Researcher: The binder covers a surface of U6 snRNA-associated Sm-like protein LSm3 made of a helix, neighbouring strands and a loop near the C-terminus.

The target sequence is: MADDADQQQTTNTVEEPLDLIRLSLDERIYVKMRNDRELRGRLHAYDQHLNMILGDVEETVTTIEIDEETYEEIYKSTKRNIPMLFVRGDGVVLVAPPLRVG

The starting design, a 67-residue minibinder, is: SDEEEAKKKFEETIKILEELAENNEDDKEEIEEVIKYYKEAAKGASAKYLKKIIAFLILMIYKFANQ

Folding the sequences together gives this model.
Amino acid sequence: MADDADQQQTTNTVEEPLDLIRLSLDERIYVKMRNDRELRGRLHAYDQHLNMILGDVEETVTTIEIDEETYEEIYKSTKRNIPMLFVRGDGVVLVAPPLRVG
Amino acid sequence: SDEEEAKKKFEETIKILEELAENNEDDKEEIEEVIKYYKEAAKGASAKYLKKIIAFLILMIYKFANQ
Repeated sequence: MADDADQQQTTNTVEEPLDLIRLSLDERIYVKMRNDRELRGRLHAYDQHLNMILGDVEETVTTIEIDEETYEEIYKSTKRNIPMLFVRGDGVVLVAPPLRVG
Repeated sequence: SDEEEAKKKFEETIKILEELAENNEDDKEEIEEVIKYYKEAAKGASAKYLKKIIAFLILMIYKFANQ
């Protein structure tokens, strides 16, 4: 009753962070960058420094402006679609699976 | 169950990041924002998605621990 899946699980732990991220290759992920720039795209490649290549990216940039007449904060968001984007790891604030809405 | 086991693993793992936030004043606000995102993502998550959340959570712990 030997189980090859059990043996593979015992010899290759899933606690190494880079091996764990391999599970998300070719899946959409969420990346928050500095400067309120958010990215949702398909993960094509990554390395240990979180340098990433994303495909089919939806970029959302949010800025806050002050209305000169009312002095109220105005939140403006701009969305773009980017077919392929290189992400520098030093600018990454968060990388995660996208939120799922209940 | 798989869901219960994954939830326990998530709770254990997120505590590590919470401790990092308390011991790293320079990055505390940034780490707390990350914690908030992961806790929201974990609400109602299946075991499969929790395992993916945990994988990214571990990577973020390593990132903050090495800053």

Modeller: That surface is largely nonpolar, with some charged residues, and the binder meets it with its second and third helices. All structures and outcomes here are computed, so each verdict rests on a predicted interface score rather than a measurement.

Researcher: How does the first trial, Y38I+E40A+A55Y, fare?

Modeller: It is far inferior to the start by the score. Originally, binder Tyr38 touches target Leu94 and Ala96 and hydrogen-bonds to the Val95 backbone, while binder Glu40 and Ala55 meet target Leu99 and Leu20, respectively. The variant cannot be placed reliably, and no single substitution can be blamed.

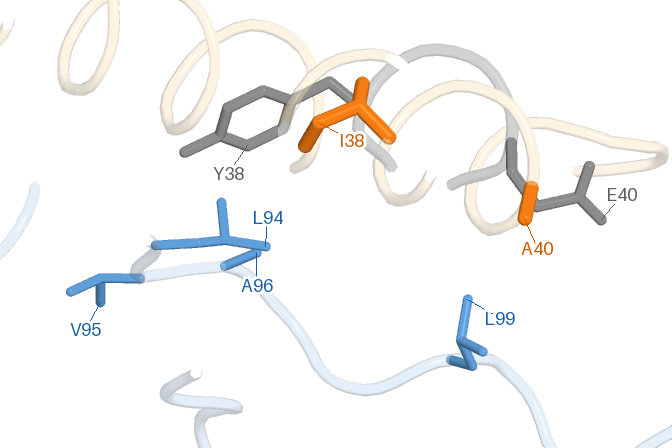
Y38I and E40A near target Leu94, Val95, Ala96 and Leu99, with old side chains gray, new ones orange and target residues blue. Dashes in these pictures mark polar contacts in a single prediction; the text follows the consensus of the predictions, so the two can differ.

Researcher: And E40R alone?

Modeller: It is superior by the score and is carried forward. Either side chain lies against target Leu99, so that contact does not explain the gain. Elsewhere, binder Tyr62 reaches target Val14, and binder Lys63 leaves target Leu50 and Arg34 for the Gly89 backbone, possibly easing repulsion between positive charges.

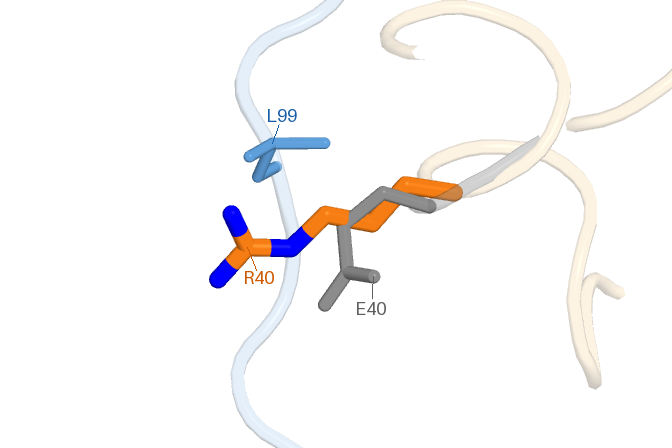
E40R beside target Leu99.

Researcher: What about adding E33D+V34T in the second helix?

Modeller: The pair is inferior by the score. Binder position 33 has no stable contact before or after. Binder Val34 touches target Val93 and Leu94, whereas the more polar threonine keeps only Leu94, which may contribute.

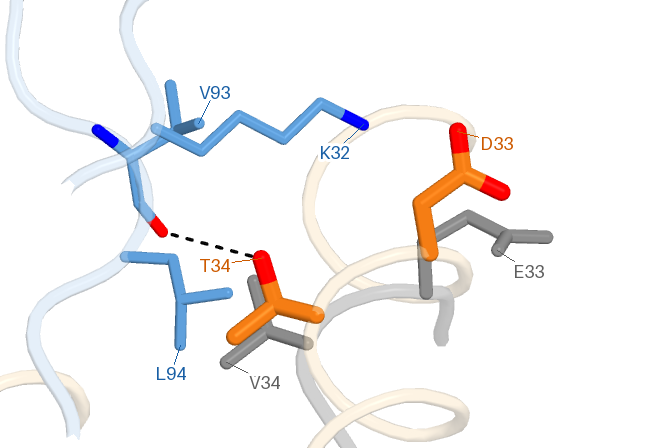
V34T and E33D with target Lys32, Val93 and Leu94.

Researcher: What does L59V do in the third helix?

Modeller: By the score, it is inferior. Binder Leu59 spans target Pro17, Leu18, Ile21 and Leu50. Valine retains only Leu18 and Ile21, and is probably too short to cover this nonpolar patch.

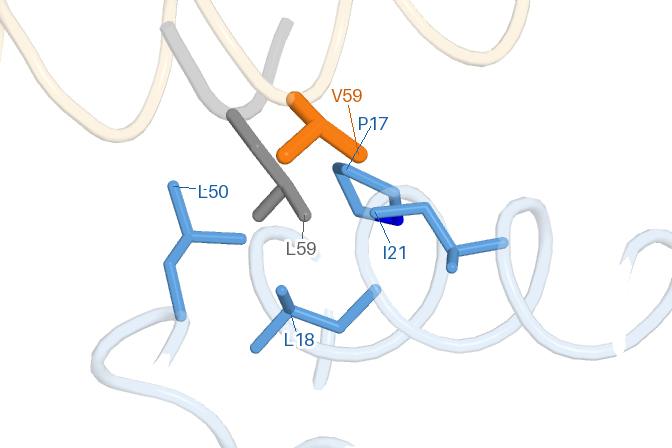
L59V among target Pro17, Leu18, Ile21 and Leu50.

Researcher: And F56I+K63Y?

Modeller: That variant is far inferior, with no dependable placement. In the best design so far, binder Phe56 nestles among target Ile21, Ser24, Val95, Ala96 and Pro97, and binder Lys63 hydrogen-bonds to the target Gly89 backbone. Either replacement could be responsible.

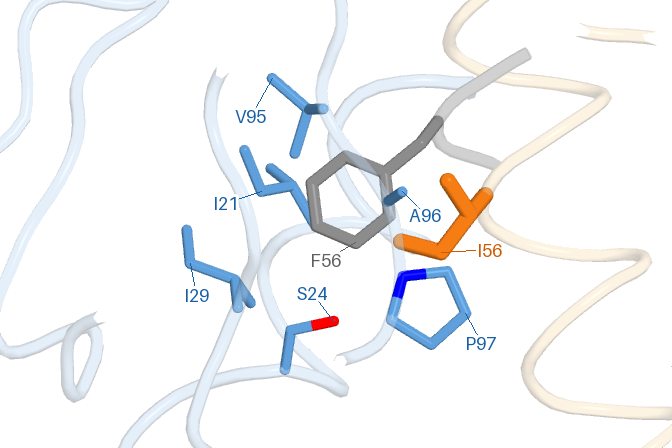
F56I among target Ile21, Ser24, Val95 and Pro97.

Researcher: How does M60L+Y62R compare?

Modeller: It comes out inferior. Leucine keeps binder Met60's contact with target Leu94 and adds Val95, but arginine gives up binder Tyr62's contact with target Val14 and only grazes Pro17. Binder Tyr37's hydrogen bond to target Leu99 also disappears, as does binder Arg40's contact there.

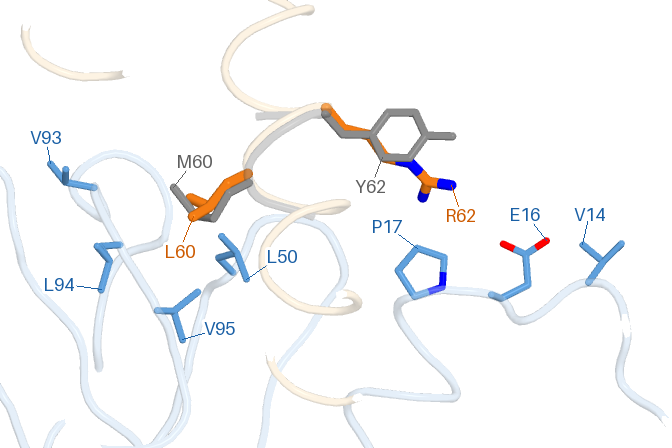
M60L and Y62R with target Val14, Pro17, Leu94 and Val95.

Researcher: What happens with E30D+R40E+L59M?

Modeller: The score rates it inferior. Binder Asp30 keeps the salt bridge to target Arg34 but loses Val93, binder Glu40 lets go of target Leu99, and binder Met59 loses target Pro17. Each sheds some packing, and their effects cannot be separated here.

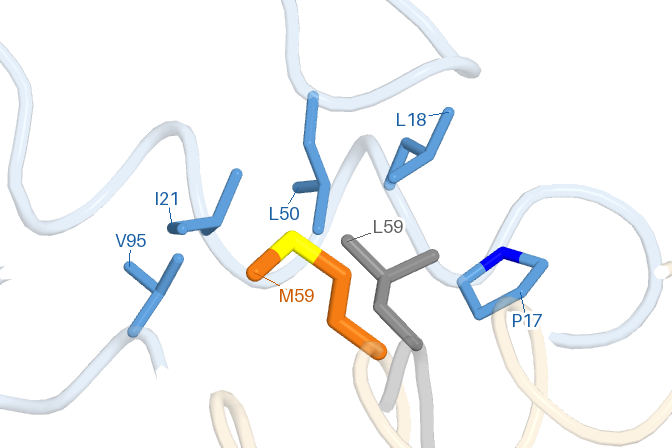
L59M among target Pro17, Leu18, Ile21 and Leu50.

Researcher: And Y38W+M60Y+K63Y?

Modeller: It is inferior by a wide margin, with no trustworthy arrangement of the complex. The old residues contact target Gly89 and the strand from Leu94 to Ala96. Three bulkier side chains might crowd that surface.

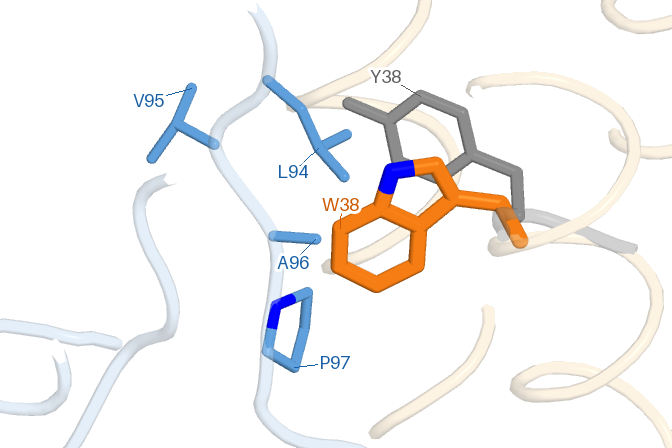
Y38W, laid onto the earlier design's pose, near target Leu94 to Pro97.

Researcher: What does E30D do by itself?

Modeller: It is inferior by the score. Aspartate, like glutamate, pairs with target Arg34 and touches Val93, so the local contacts offer no explanation. Farther away, binder Ile58, Leu59 and Tyr62 lose target Pro17, Leu18 and Val14, respectively, suggesting a shifted third helix.

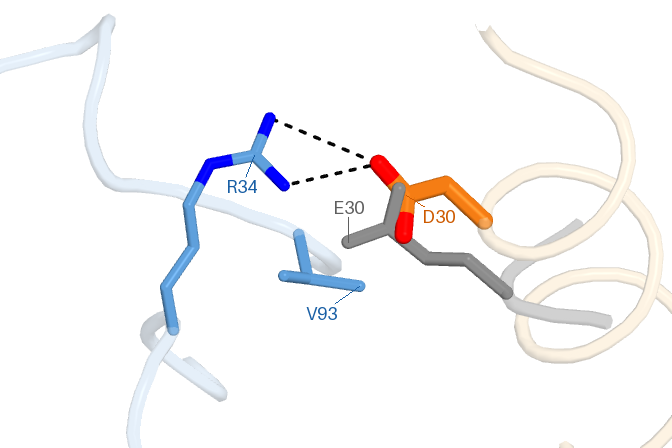
E30D beside target Arg34 and Val93.

Researcher: And E30K?

Modeller: That is far inferior, and the binder's position becomes uncertain. Lysine puts a positive charge where binder Glu30 pairs with target Arg34, plausibly turning attraction into repulsion.

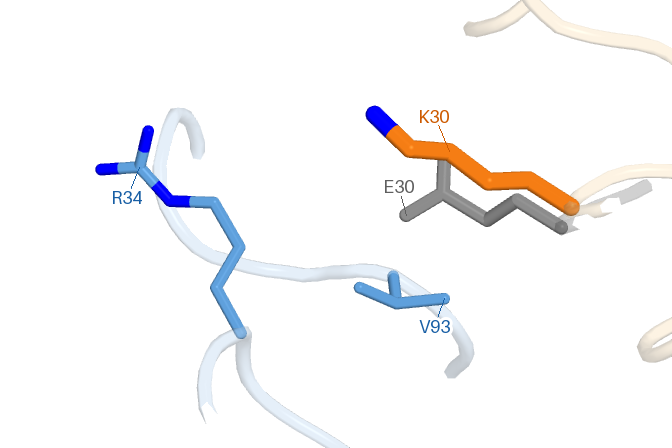
E30K beside target Arg34 and Val93.

Researcher: How does F56V fare?

Modeller: By the score it is far inferior, without a reliable placement. Binder Phe56 bridges the target's helix at Ile21 and its strand at Val95, a gap that valine probably cannot fill.

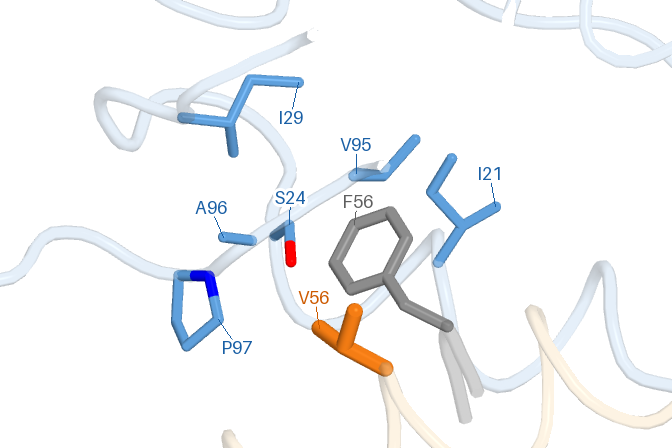
F56V among target Ile21, Ser24, Val95 and Pro97.

Researcher: What about F56Y?

Modeller: It too is far inferior. Tyrosine keeps the ring's neighbours and hydrogen-bonds to target Ser24, but binder Ile53 loses target Pro97, and binder Tyr37 and Arg40 each lose an interaction with target Leu99. Accommodating the hydroxyl may disturb the surrounding fit.

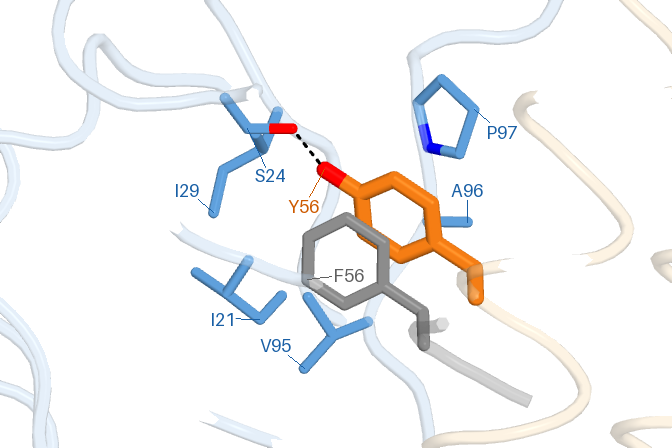
F56Y among target Ile21, Ser24, Val95 and Pro97.

Researcher: And E30D+V34T+F64Y?

Modeller: This is superior by the score, and all three join E40R. Binder Phe64 only brushes target Val93, whereas binder Tyr64 and Thr34 both hydrogen-bond to its backbone. Binder Lys63 gains a bond to the target Val92 backbone, while binder Asp30 lacks its salt bridge here. Satisfying backbone groups along this strand may help. E30D and V34T each appear in inferior variants earlier, which points toward F64Y, but this trial does not isolate it.

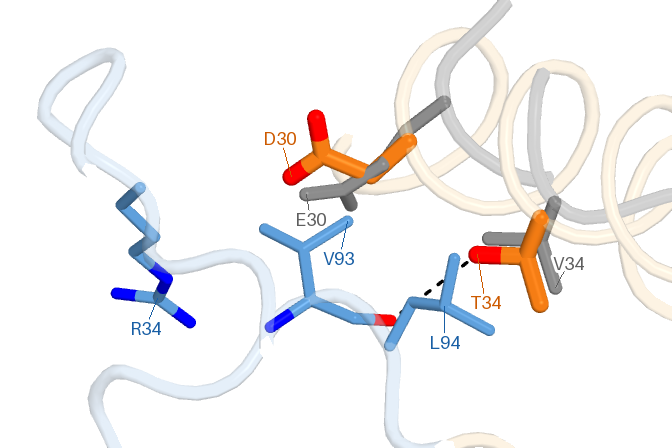
V34T and E30D with target Arg34, Val93 and Leu94.

Researcher: What does I53W do to that design?

Modeller: The result is far inferior. Tryptophan adds target Ala96 to isoleucine's Pro97 contact, but binder Thr34 and Tyr37 lose their hydrogen bonds to the target backbone. The large ring may push the second helix out of position.

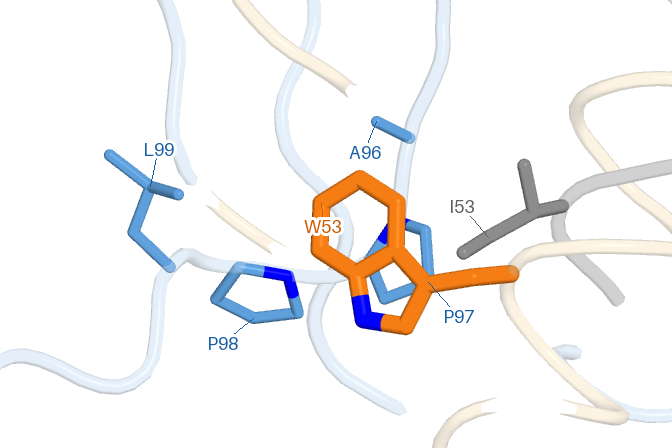
I53W beside target Ala96 to Leu99.

Researcher: And E33D alone?

Modeller: It is about level by the score and is not kept. Both acids form a salt bridge with target Lys32, so length seems to matter little here.

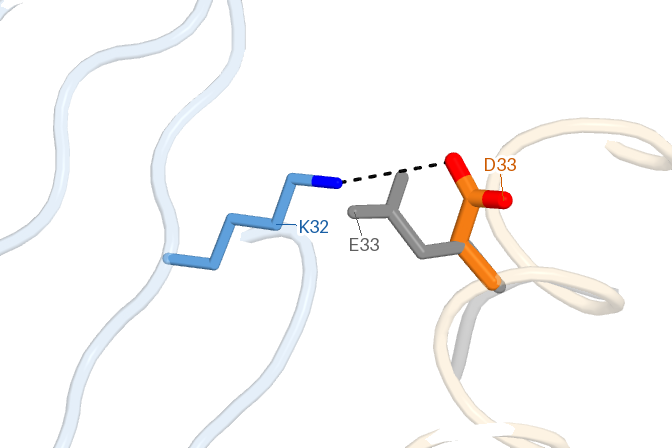
E33D beside target Lys32.

Researcher: How does Y38F+I53V compare?

Modeller: It is superior, and becomes the best design so far. Binder Phe38 keeps target Ala96 but loses Leu94 and the Val95 hydrogen bond, and binder Val53 scarcely reaches target Pro97. Meanwhile binder Lys52, Leu59 and Met60 gain target Pro97, Pro17 and Val95, respectively. The smaller pair may let the third helix settle more closely.

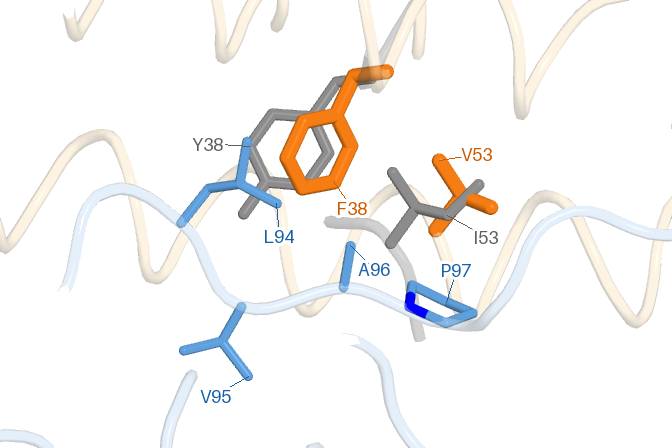
Y38F and I53V near target Leu94 to Pro97.

Researcher: What about Y64L?

Modeller: The score makes it inferior. Leucine has no hydroxyl to replace binder Tyr64's hydrogen bond to the target Val93 backbone, and finds no lasting contact. That supports a contribution from the tyrosine.

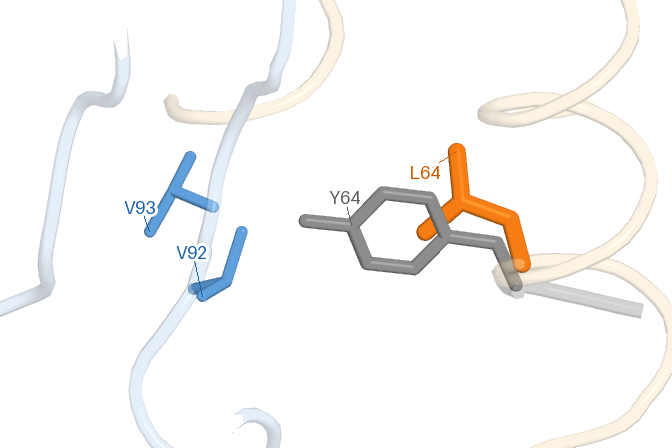
Y64L beside target Val92 and Val93.

Researcher: And D30E+L59D?

Modeller: It is far inferior, and no credible complex emerges. Glutamate at binder position 30 pairs with target Arg34 in earlier designs, so the likelier cause is placing a charge where binder Leu59 meets target Pro17, Ile21 and Leu50.

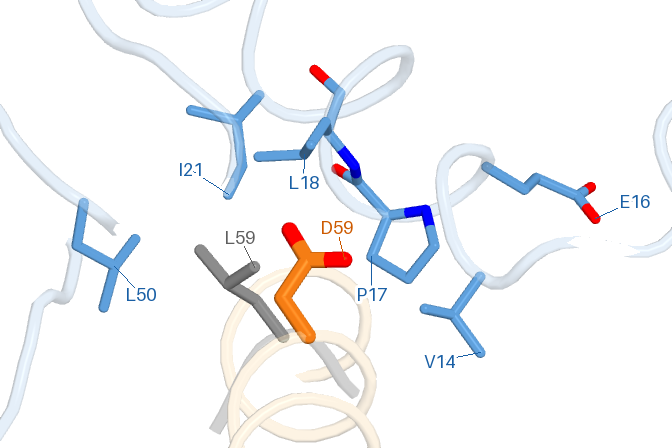
L59D, laid onto the earlier design's pose, near target Pro17, Ile21 and Leu50.

Researcher: What happens with A41T+F56D?

Modeller: By the score it is far inferior, again with uncertain placement. Binder Ala41 only skims target Leu99, while binder Phe56 fills a mostly nonpolar site. Burying aspartate there is probably costly, though A41T is not tested separately.

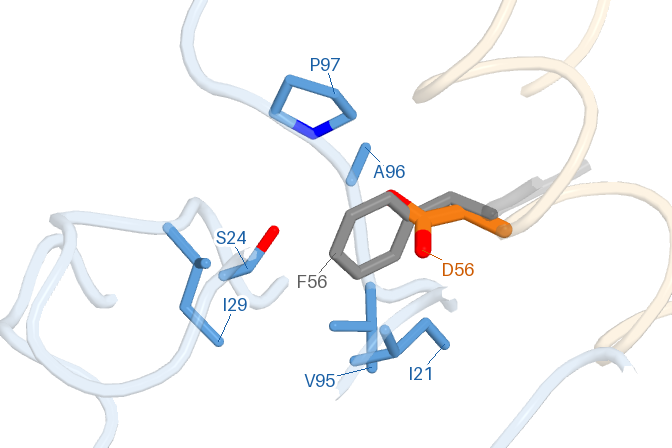
F56D, laid onto the earlier design's pose, near target Ile21, Ser24 and Val95.

Researcher: Which design is best overall?

Modeller: It carries E30D+V34T+Y38F+E40R+I53V+F64Y and is far superior to the start by the score, with a confidently predicted interface.

Its sequence is: SDEEEAKKKFEETIKILEELAENNEDDKEDIEETIKYFKRAAKGASAKYLKKVIAFLILMIYKYANQ

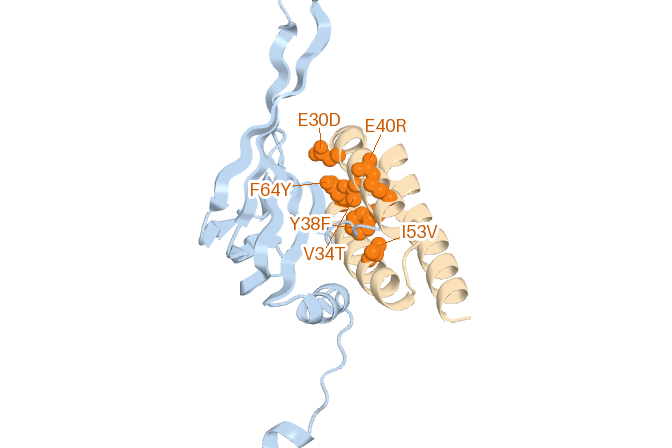
The final complex, with target pale blue, binder pale orange and side chains that differ from the start as orange spheres.

Researcher: What does this target want from a binder?

Modeller: The predictions favor a closely fitted nonpolar core, with binder Phe56 between the target's helix and strand, binder Leu59 against target Pro17, Ile21 and Leu50, and binder Met60 on target Leu94 and Val95. Around it, binder tyrosines hydrogen-bond to the target backbone: Tyr64 to Val93, and Tyr37, which is never varied, to Pro97 and Leu99.

At the edges, they favor acids at binder positions 30 and 33, which pair with target Arg34 and Lys32 in the final model, and arginine over glutamate at 40. Binder Phe38 and Val53 are favored as a pair, and Thr34 only within its combination. On the binder, the predictions argue against lysine at 30, tryptophan at 53, a smaller or more polar residue at 56, and a shorter or charged one at 59.